Client: The target is a DUF4406 domain-containing protein from Bacteroidota, possibly a single domain of it.

Its sequence is: MKKCYIAGYIGDLPAEIYTANFEAAKQEVIALGFEPVSPLDLPHCHNRTWCDYMREDLIALLSCHSVYALRNWRKSPGATIEINLALSVGIHIIHQL

The starting minibinder is: QDELDRAFYPIAKKVLRKYKDKEDFRDLSEDELRKIVDDLLDGIEDFLEKRGLDIDEFEKFFR

Predicted starting complex, target first:
């Protein structure tokens, strides 16, 4: 099954909200026939820097066939980097409606 | 955000030029992927430094 990375906004949203957003996105990705890869599930070790988080996220993205861009992704510089990387390497972008 | 889009494209193009013969990054080893990502993040850090921003200060803004 092809993997699909989920790119979306976490920022200063309450944990309940961003968790719900990413969980809903996982179900949408499954319904499209792909295996979801959520940054919330990745092994982010002890919180040191934003770069440490992004490093693991971008490695995971490059291993995916496509990216599912959440409606709020433009609020997130991290998701913006992910989308631009996908465009640069030819990974297909699916936009949440 | 527009500045990030404009800055990221030149950074990515430079980094990925080393891999222009590679059409599918999904088959690269984790070590190779990590190298690519490290180079990309180095480029982003340099871009932010030129604007007087520390990437750690960037964290609270870019989660």
């Amino acid at each position: 099954m092809k993997k699909c990375y989920i790119a979306g906004y976490i920022g200063d949203l309450p944990a309940e909200i961003y968790t719900a957003n990413f969980e809903a996105a996982k179900q949408e990705v499954i319904a499209l026939g792909f295996e979801p890869v959520s940054p919330l599930d990745l092994p982010h070790c002890h919180n040191r820097t934003w770069c440490d988080y992004m490093r693991e996220d971008l490695i995971a993205l490059l291993s995916c066939h496509s990216v599912y861009a959440l409606r709020n992704w433009r609020k997130s510089p991290g998701a913006t980097i992910e989308i631009n990387l996908a465009l640069s390497v030819g990974i297909h972008i699916i936009h949440q409606l | 955000q527009d500045e990030l889009d404009r800055a990221f494209y030149p950074i990515a193009k430079k980094v990925l030029r080393k891999y222009k013969d590679k059409e599918d990054f999904r088959d690269l080893s984790e070590d190779e992927l990590r190298k690519i990502v490290d180079d990309l993040l180095d480029g982003i850090e340099d871009f932010l430094e030129k604007r007087g921003l520390d990437i750690d200060e960037f964290e609270k803004f870019f989660r």

What is the site like?

Consultant: It is mostly helical, spanning target Thr49 to His65 and Arg74 to Val89, with many hydrophobic side chains alongside charged ones such as Arg55 and Glu56. Structures and outcomes here are computed, with each verdict resting on a predicted interface's score rather than an experiment.

Client: How does the binder fare with Phe8→Leu, Asp38→Gln and Phe58→Tyr?

Consultant: The score is about level, so the starting design remains the current lead. Leu8 trades target Leu85 for Thr80, Gln38 hydrogen-bonds to target Arg55 in place of a salt bridge, and Tyr58 leaves target Trp50. New binder contacts with target Leu87 and Ser88 may compensate.

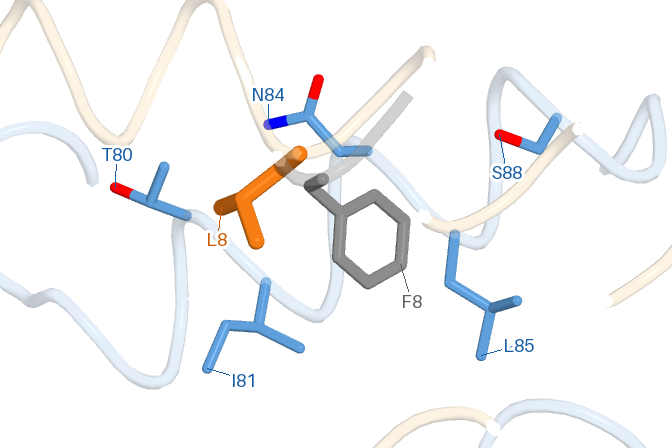
Phe8→Leu near target Thr80, Ile81 and Leu85, with the old side chain gray, the new orange and target residues blue. These views use one predicted model apiece and draw its polar contacts as dashes; the text follows the consensus of the predictions, so the two can differ.

Client: What about Phe8→Val, Arg34→Ile and Val37→Tyr?

Consultant: The calculation strongly disfavors this mutant. It has no reliable placement, so its contacts are unknown. Removing Arg34 forfeits a salt bridge to target Glu56, and tyrosine may crowd the space Val37 fills against target Arg55, Leu58 and Ile59.

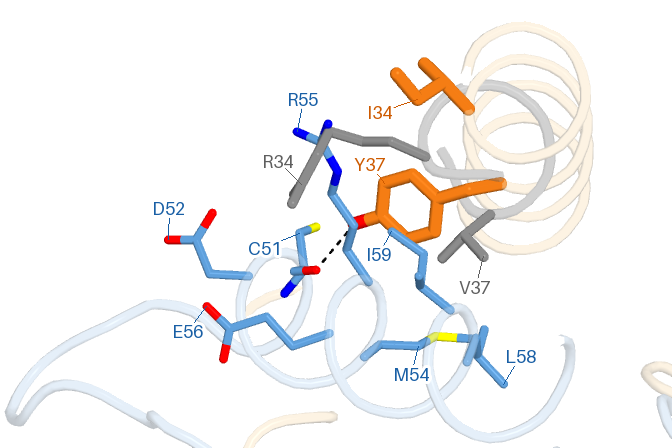
Val37→Tyr and Arg34→Ile near target Arg55, Glu56, Leu58 and Ile59.

Client: And Asp5→Pro, Val37→Trp and Arg63→Leu?

Consultant: This is far inferior by the score, again with an uncertain binding geometry. Asp5 and Arg63 only graze the target, so bulk at position 37 is a suspect, although proline could also disrupt the binder's first helix.

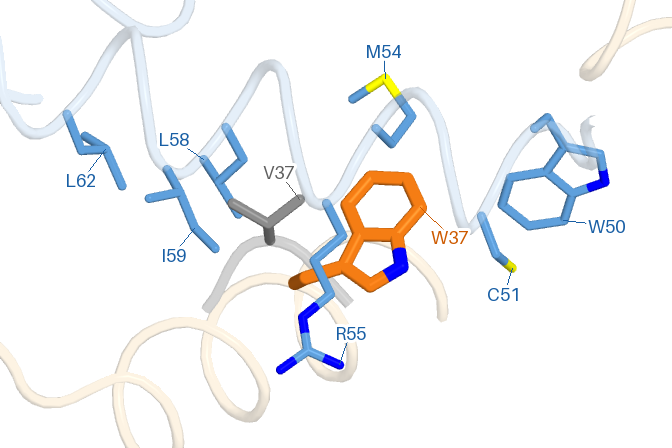
Val37→Trp near target Arg55, Leu58 and Ile59.

Client: What do Ala12→Gln, Phe25→Trp and Ile44→Tyr do?

Consultant: Predicted binding hardly changes. The longer Gln12 hydrogen-bonds to the backbone of target Ile81 and Leu85, Trp25 keeps target Val89, and Tyr44 adds target Trp50. Binder Phe8 loses target Asn84 and Leu85, perhaps cancelling those gains.

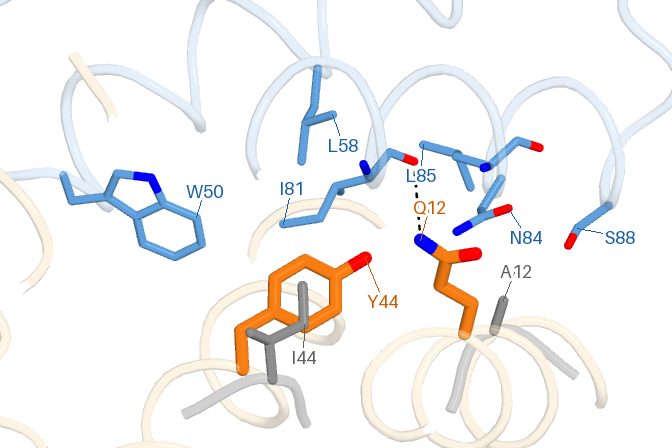
Ala12→Gln and Ile44→Tyr near target Trp50, Ile81 and Leu85.

Client: How about Leu16→Phe, Arg34→Leu and Phe62→Ser?

Consultant: The calculation has no real preference. Phe16 reaches target Leu85 as well as Val89, while Leu34 keeps target Ile59 but cannot pair with Glu56. Ser62 only skims target Trp50 and Pro77, and binder Phe58 picks up that proline.

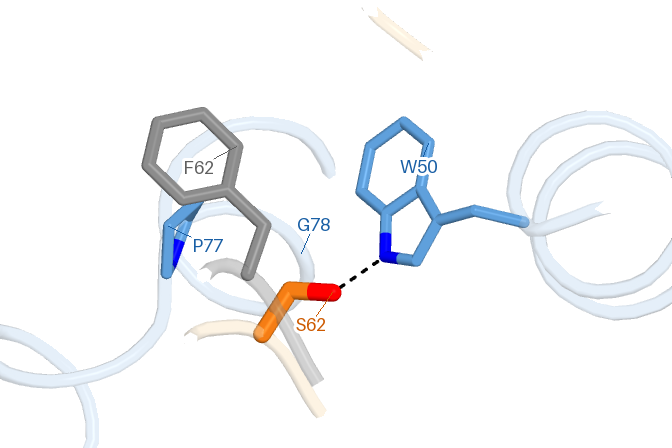
Phe62→Ser near target Trp50, Pro77 and Gly78.

Client: And Gln1→Pro, Asp5→Ser and Leu16→Val?

Consultant: These score about the same as the current lead. Pro1 loses a faint contact with target Lys75, Ser5 turns a loose approach to target Asn84 into a hydrogen bond, and the smaller Val16 still reaches target Val89.

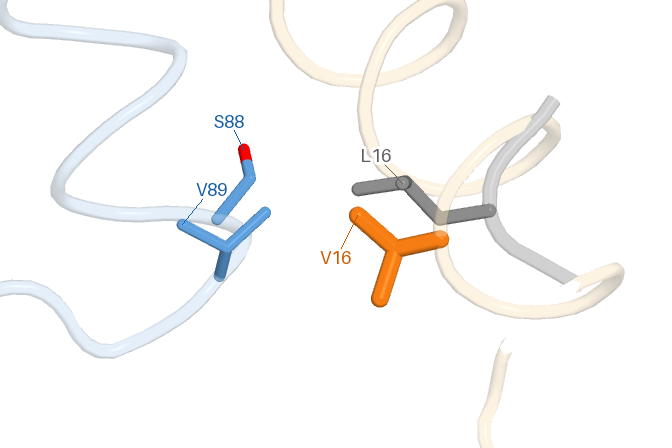
Leu16→Val near target Ser88 and Val89.

Client: What happens with Asp5→Phe, Arg26→Tyr and Leu41→Glu?

Consultant: Expected binding is similar. Phe5 leans on target Asn84, and Tyr26 keeps target Ser63 and His65 but loses Cys64. Glu41 gives up target Leu58 for Cys51 and a salt bridge to Arg55, so charge pairing may offset lost hydrophobic contact.

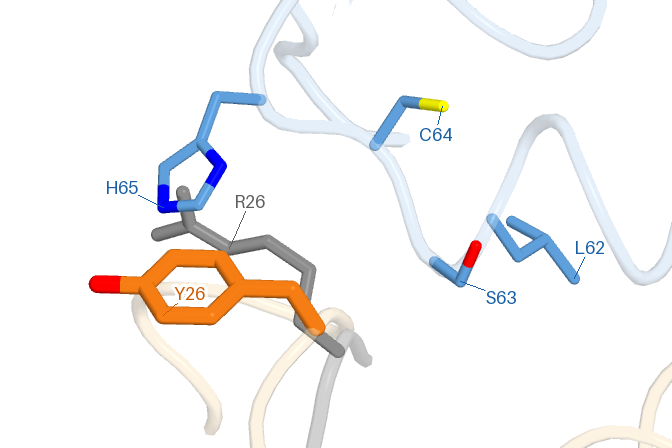
Arg26→Tyr near target Ser63, Cys64 and His65.

Client: What of Phe25→Tyr, Glu59→Lys and Arg63→Glu?

Consultant: The mutant is neither favored nor disfavored. Tyr25 adds target Leu62, Lys59 shifts from target Thr49 to Trp50, and Glu63 drops contacts that are already marginal.

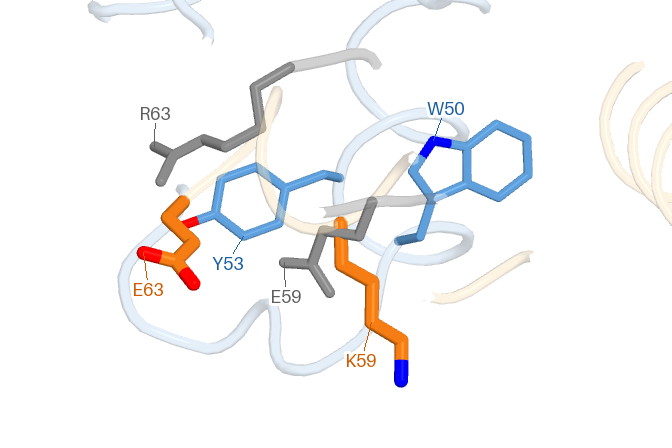
Arg63→Glu and Glu59→Lys near target Trp50 and Tyr53, with the old binder overlaid on the new pose.

Client: And Phe62→Gly alone?

Consultant: It is favored by the calculation and becomes the current lead. Glycine gives up the ring's contacts with target Trp50 and Pro77, while binder Phe58 gains that proline and binder Phe8 loses target Ile81. A more flexible loop may settle better, since the same Phe58 contact accompanies Ser62 without a net gain.

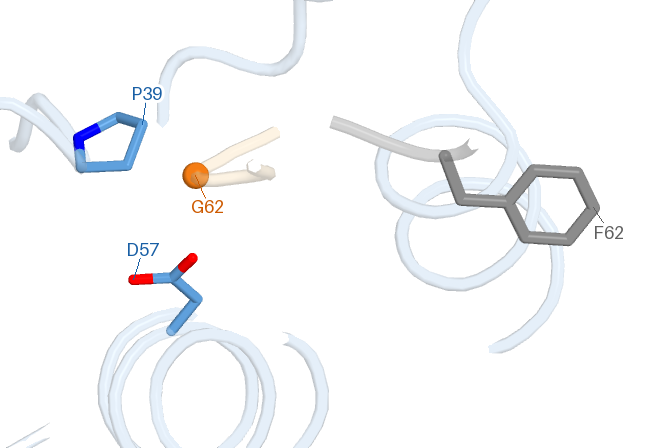
Phe62→Gly with target Pro39 and Asp57, the old binder overlaid on the new pose.

Client: From there, what about Glu23→Gly, Gly43→Asn and Phe61→Val?

Consultant: The score is essentially unchanged. Positions 23 and 43 stay off the target, and Val61 comes only loosely near it. Binder Phe8 regains target Ile81, while binder Asp5 loses a hydrogen bond to target Asn84.

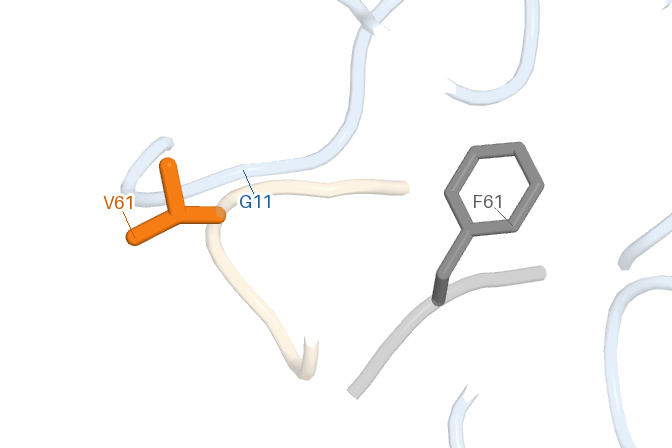
Phe61→Val near target Gly11, with the old binder overlaid on the new pose.

Client: And Phe47→Trp, Glu59→Phe and Phe61→Val?

Consultant: Together they are predicted to improve binding, and all are carried forward. Where Glu59 merely brushes target Trp50, Phe59 rests against Trp50, Pro77 and Ile81, a nonpolar patch suited to a ring. Binder Asp56 gains a hydrogen bond to that tryptophan's backbone. Trp47 and Val61 make no lasting contact, but credit cannot be divided.

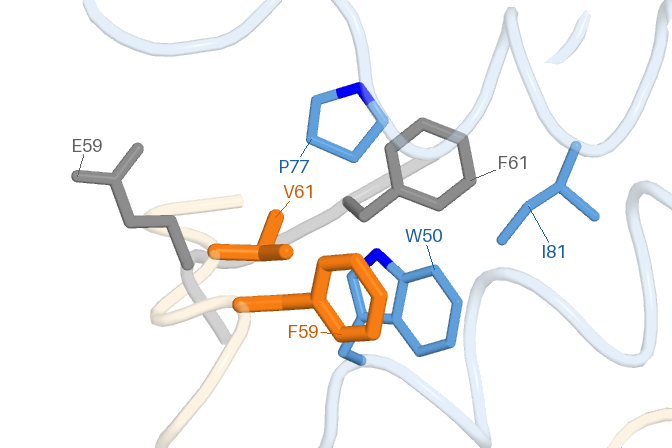
Glu59→Phe and Phe61→Val near target Trp50, Pro77 and Ile81, with the old binder overlaid on the new pose.

Client: How do Gln1→Arg, Arg26→Leu and Arg63→Gly fare?

Consultant: This mutant is expected to be a weaker binder. Arg1 loses target Pro77, and Leu26 keeps target His65 but loses Ser63 and Cys64. Position 63 stays peripheral, so the other replacements seem likelier causes.

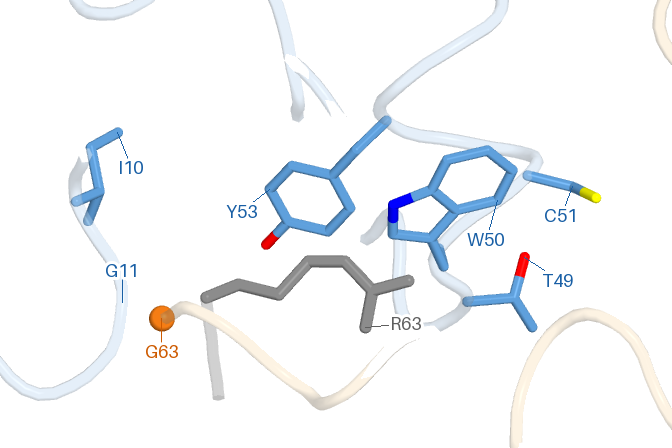
Arg63→Gly near target Gly11 and Trp50.

Client: What about Glu30→Arg?

Consultant: It roughly ties by the score. Arg30 replaces a like-charge approach to target Glu56 with a salt bridge and touches Ile59. However, binder Arg34 loses its own bridge to that glutamate, so the interaction apparently just changes hands.

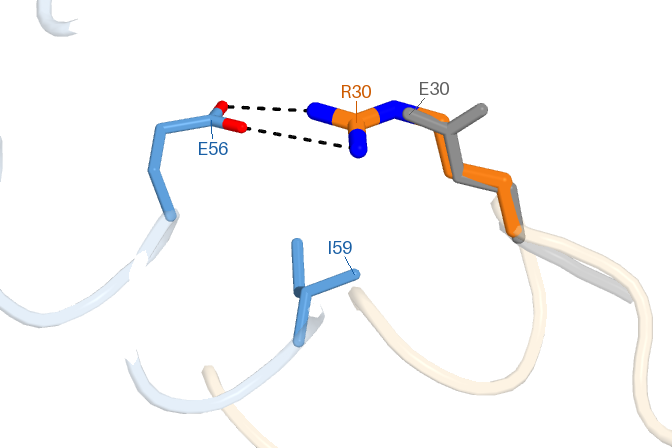
Glu30→Arg near target Glu56 and Ile59.

Client: And Asp5→Ser, Asp21→Gly and Phe59→Asp?

Consultant: The mutant is superior by the score and becomes the current lead. Ser5 hydrogen-bonds to target Asn84, binder Leu4 settles against target Pro77, Thr80 and Ile81, and Gly21 stays off the interface. Asp59 only grazes target Trp50, and binder Asp56 loses its bonds to the target backbone. Removing the ring may free room for Leu4, though no replacement is isolated.

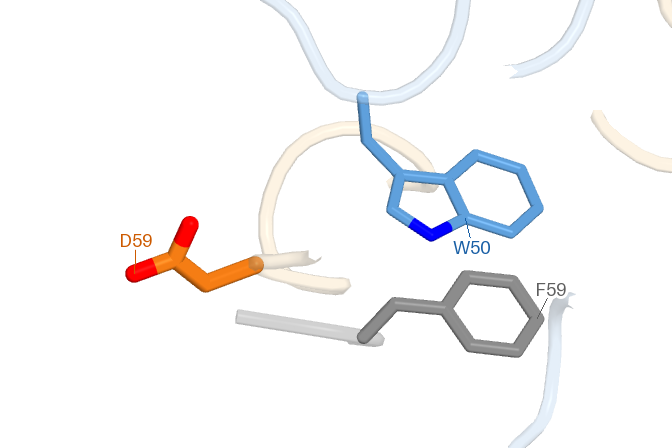
Phe59→Asp near target Trp50, with the old binder overlaid on the new pose.

Client: What does Leu16→Phe do by itself?

Consultant: It is predicted to impair binding greatly. Leu16 lightly touches target Leu85, Ser88 and Val89, whereas Phe16 sits firmly against Leu85 and Val89. These contacts do not explain the drop. The earlier neutral mutant containing Phe16 suggests that context matters.

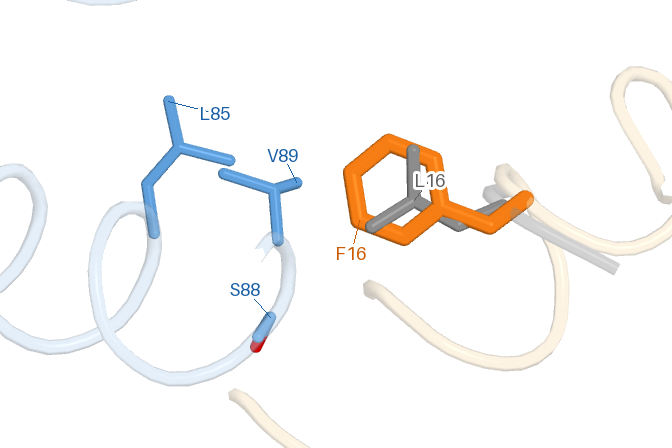
Leu16→Phe near target Leu85, Ser88 and Val89.

Client: How about Gln1→Pro, Ile36→Val and Lys60→Asp?

Consultant: They are heavily disfavored by the calculation. Pro1 loses target Pro77 and loosens from Thr80, which binder Leu4 also loses. Val36 stays marginal, and Asp60 gains target Tyr53. A looser N-terminus may contribute, although Pro1 also appears in a neutral mutant.

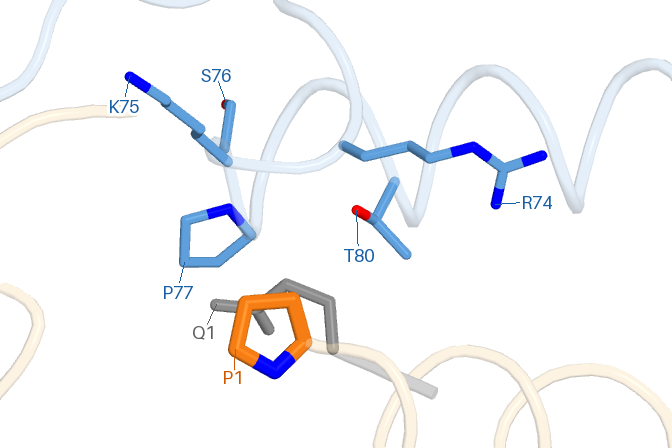
Gln1→Pro near target Pro77 and Thr80.

Client: And Asp59→Glu?

Consultant: Predicted binding stays about level. Both acids only skim target Trp50, so the extra length seems immaterial.

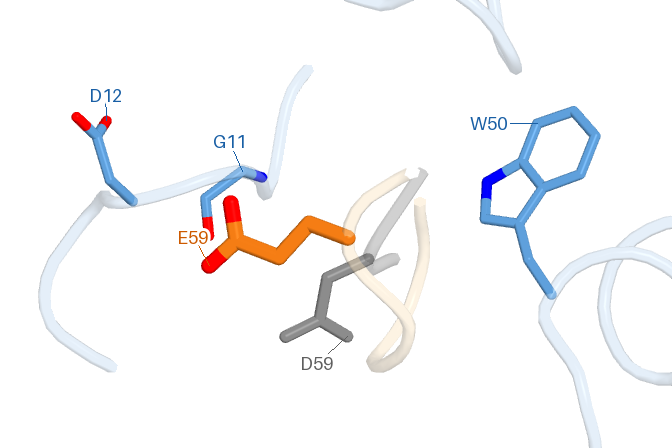
Asp59→Glu near target Gly11, Asp12 and Trp50.

Client: What about Phe8→Leu alone?

Consultant: A much weaker binder is expected. Leu8 again trades target Leu85 for Thr80, but now binder Leu4 loses target Pro77 and Thr80, and binder Ser5 loses its hydrogen bond. The ring may position this helix for contacts that the starting design lacks, which could explain the earlier tolerance.

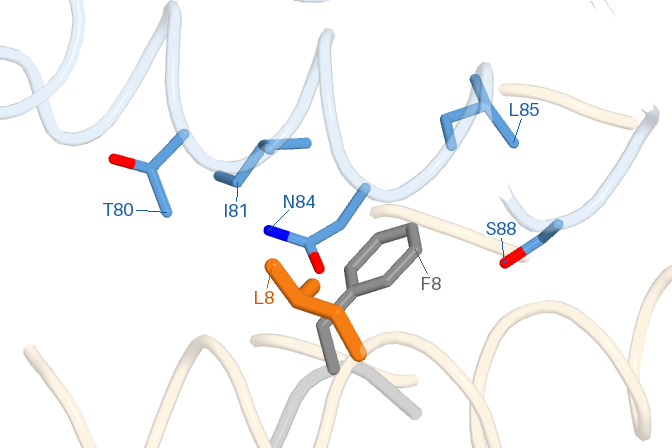
Phe8→Leu near target Thr80, Ile81, Asn84 and Leu85.

Client: And Lys60→Ile?

Consultant: The calculation is indifferent. Lys60 has no stable partner and Ile60 scarcely reaches target Gly11, so the added hydrophobicity probably finds little to bury.

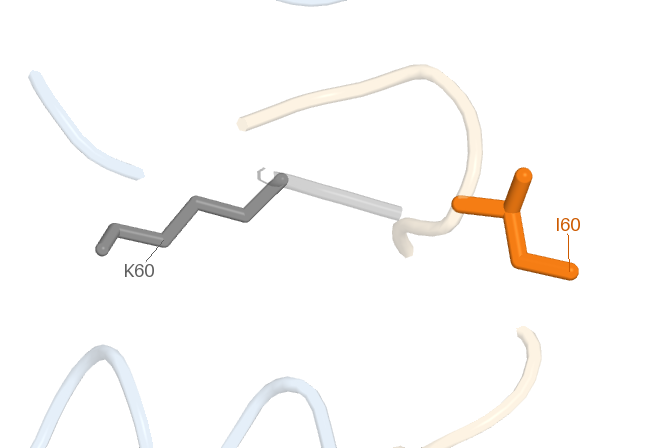
Lys60→Ile with the old binder overlaid on the new pose and no target residue close enough to draw.

Client: Which design is best overall?

Consultant: It carries Asp5→Ser, Asp21→Gly, Phe47→Trp, Glu59→Asp, Phe61→Val and Phe62→Gly. It is far superior to the start by the score, with a confidently predicted interface.

Its sequence is: QDELSRAFYPIAKKVLRKYKGKEDFRDLSEDELRKIVDDLLDGIEDWLEKRGLDIDEFDKVGR

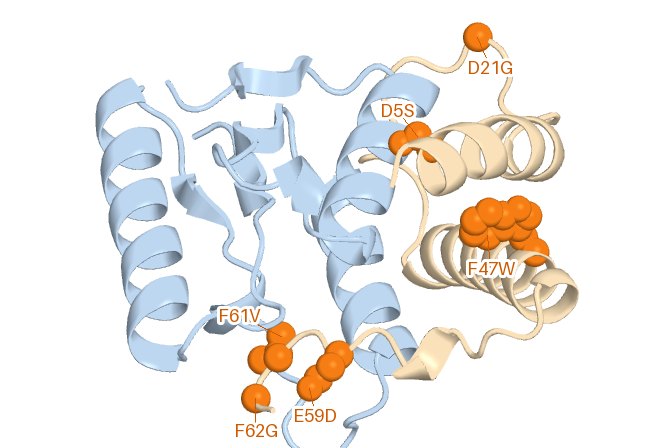
The final complex, with the target pale blue, the binder pale orange and side chains differing from the start as orange spheres.

Client: What does this target want from a binder?

Consultant: The predictions favor a hydrophobic face with a few polar partners. On the first helix, that means aromatic Phe8 against target Ile81, Asn84 and Leu85, aliphatic Leu4 against target Pro77, Thr80 and Ile81, and small Ser5 bonding to target Asn84. On the second, aliphatic Leu33, Val37 and Leu41 cover target Leu58, Ile59 and Leu62, while binder Arg34 and Asp38 pair with target Glu56 and Arg55. In the binder's loops, Arg26 bonds to target His65, Ile55 and Phe58 cover target Trp50, and glycine is preferred to phenylalanine at 62.

In the best design, the predictions argue against leucine at binder position 8 and phenylalanine at 16. Less certainly, because those replacements come in groups, they disfavor large rings at 37 and losing the contacts of binder Gln1 and Arg26.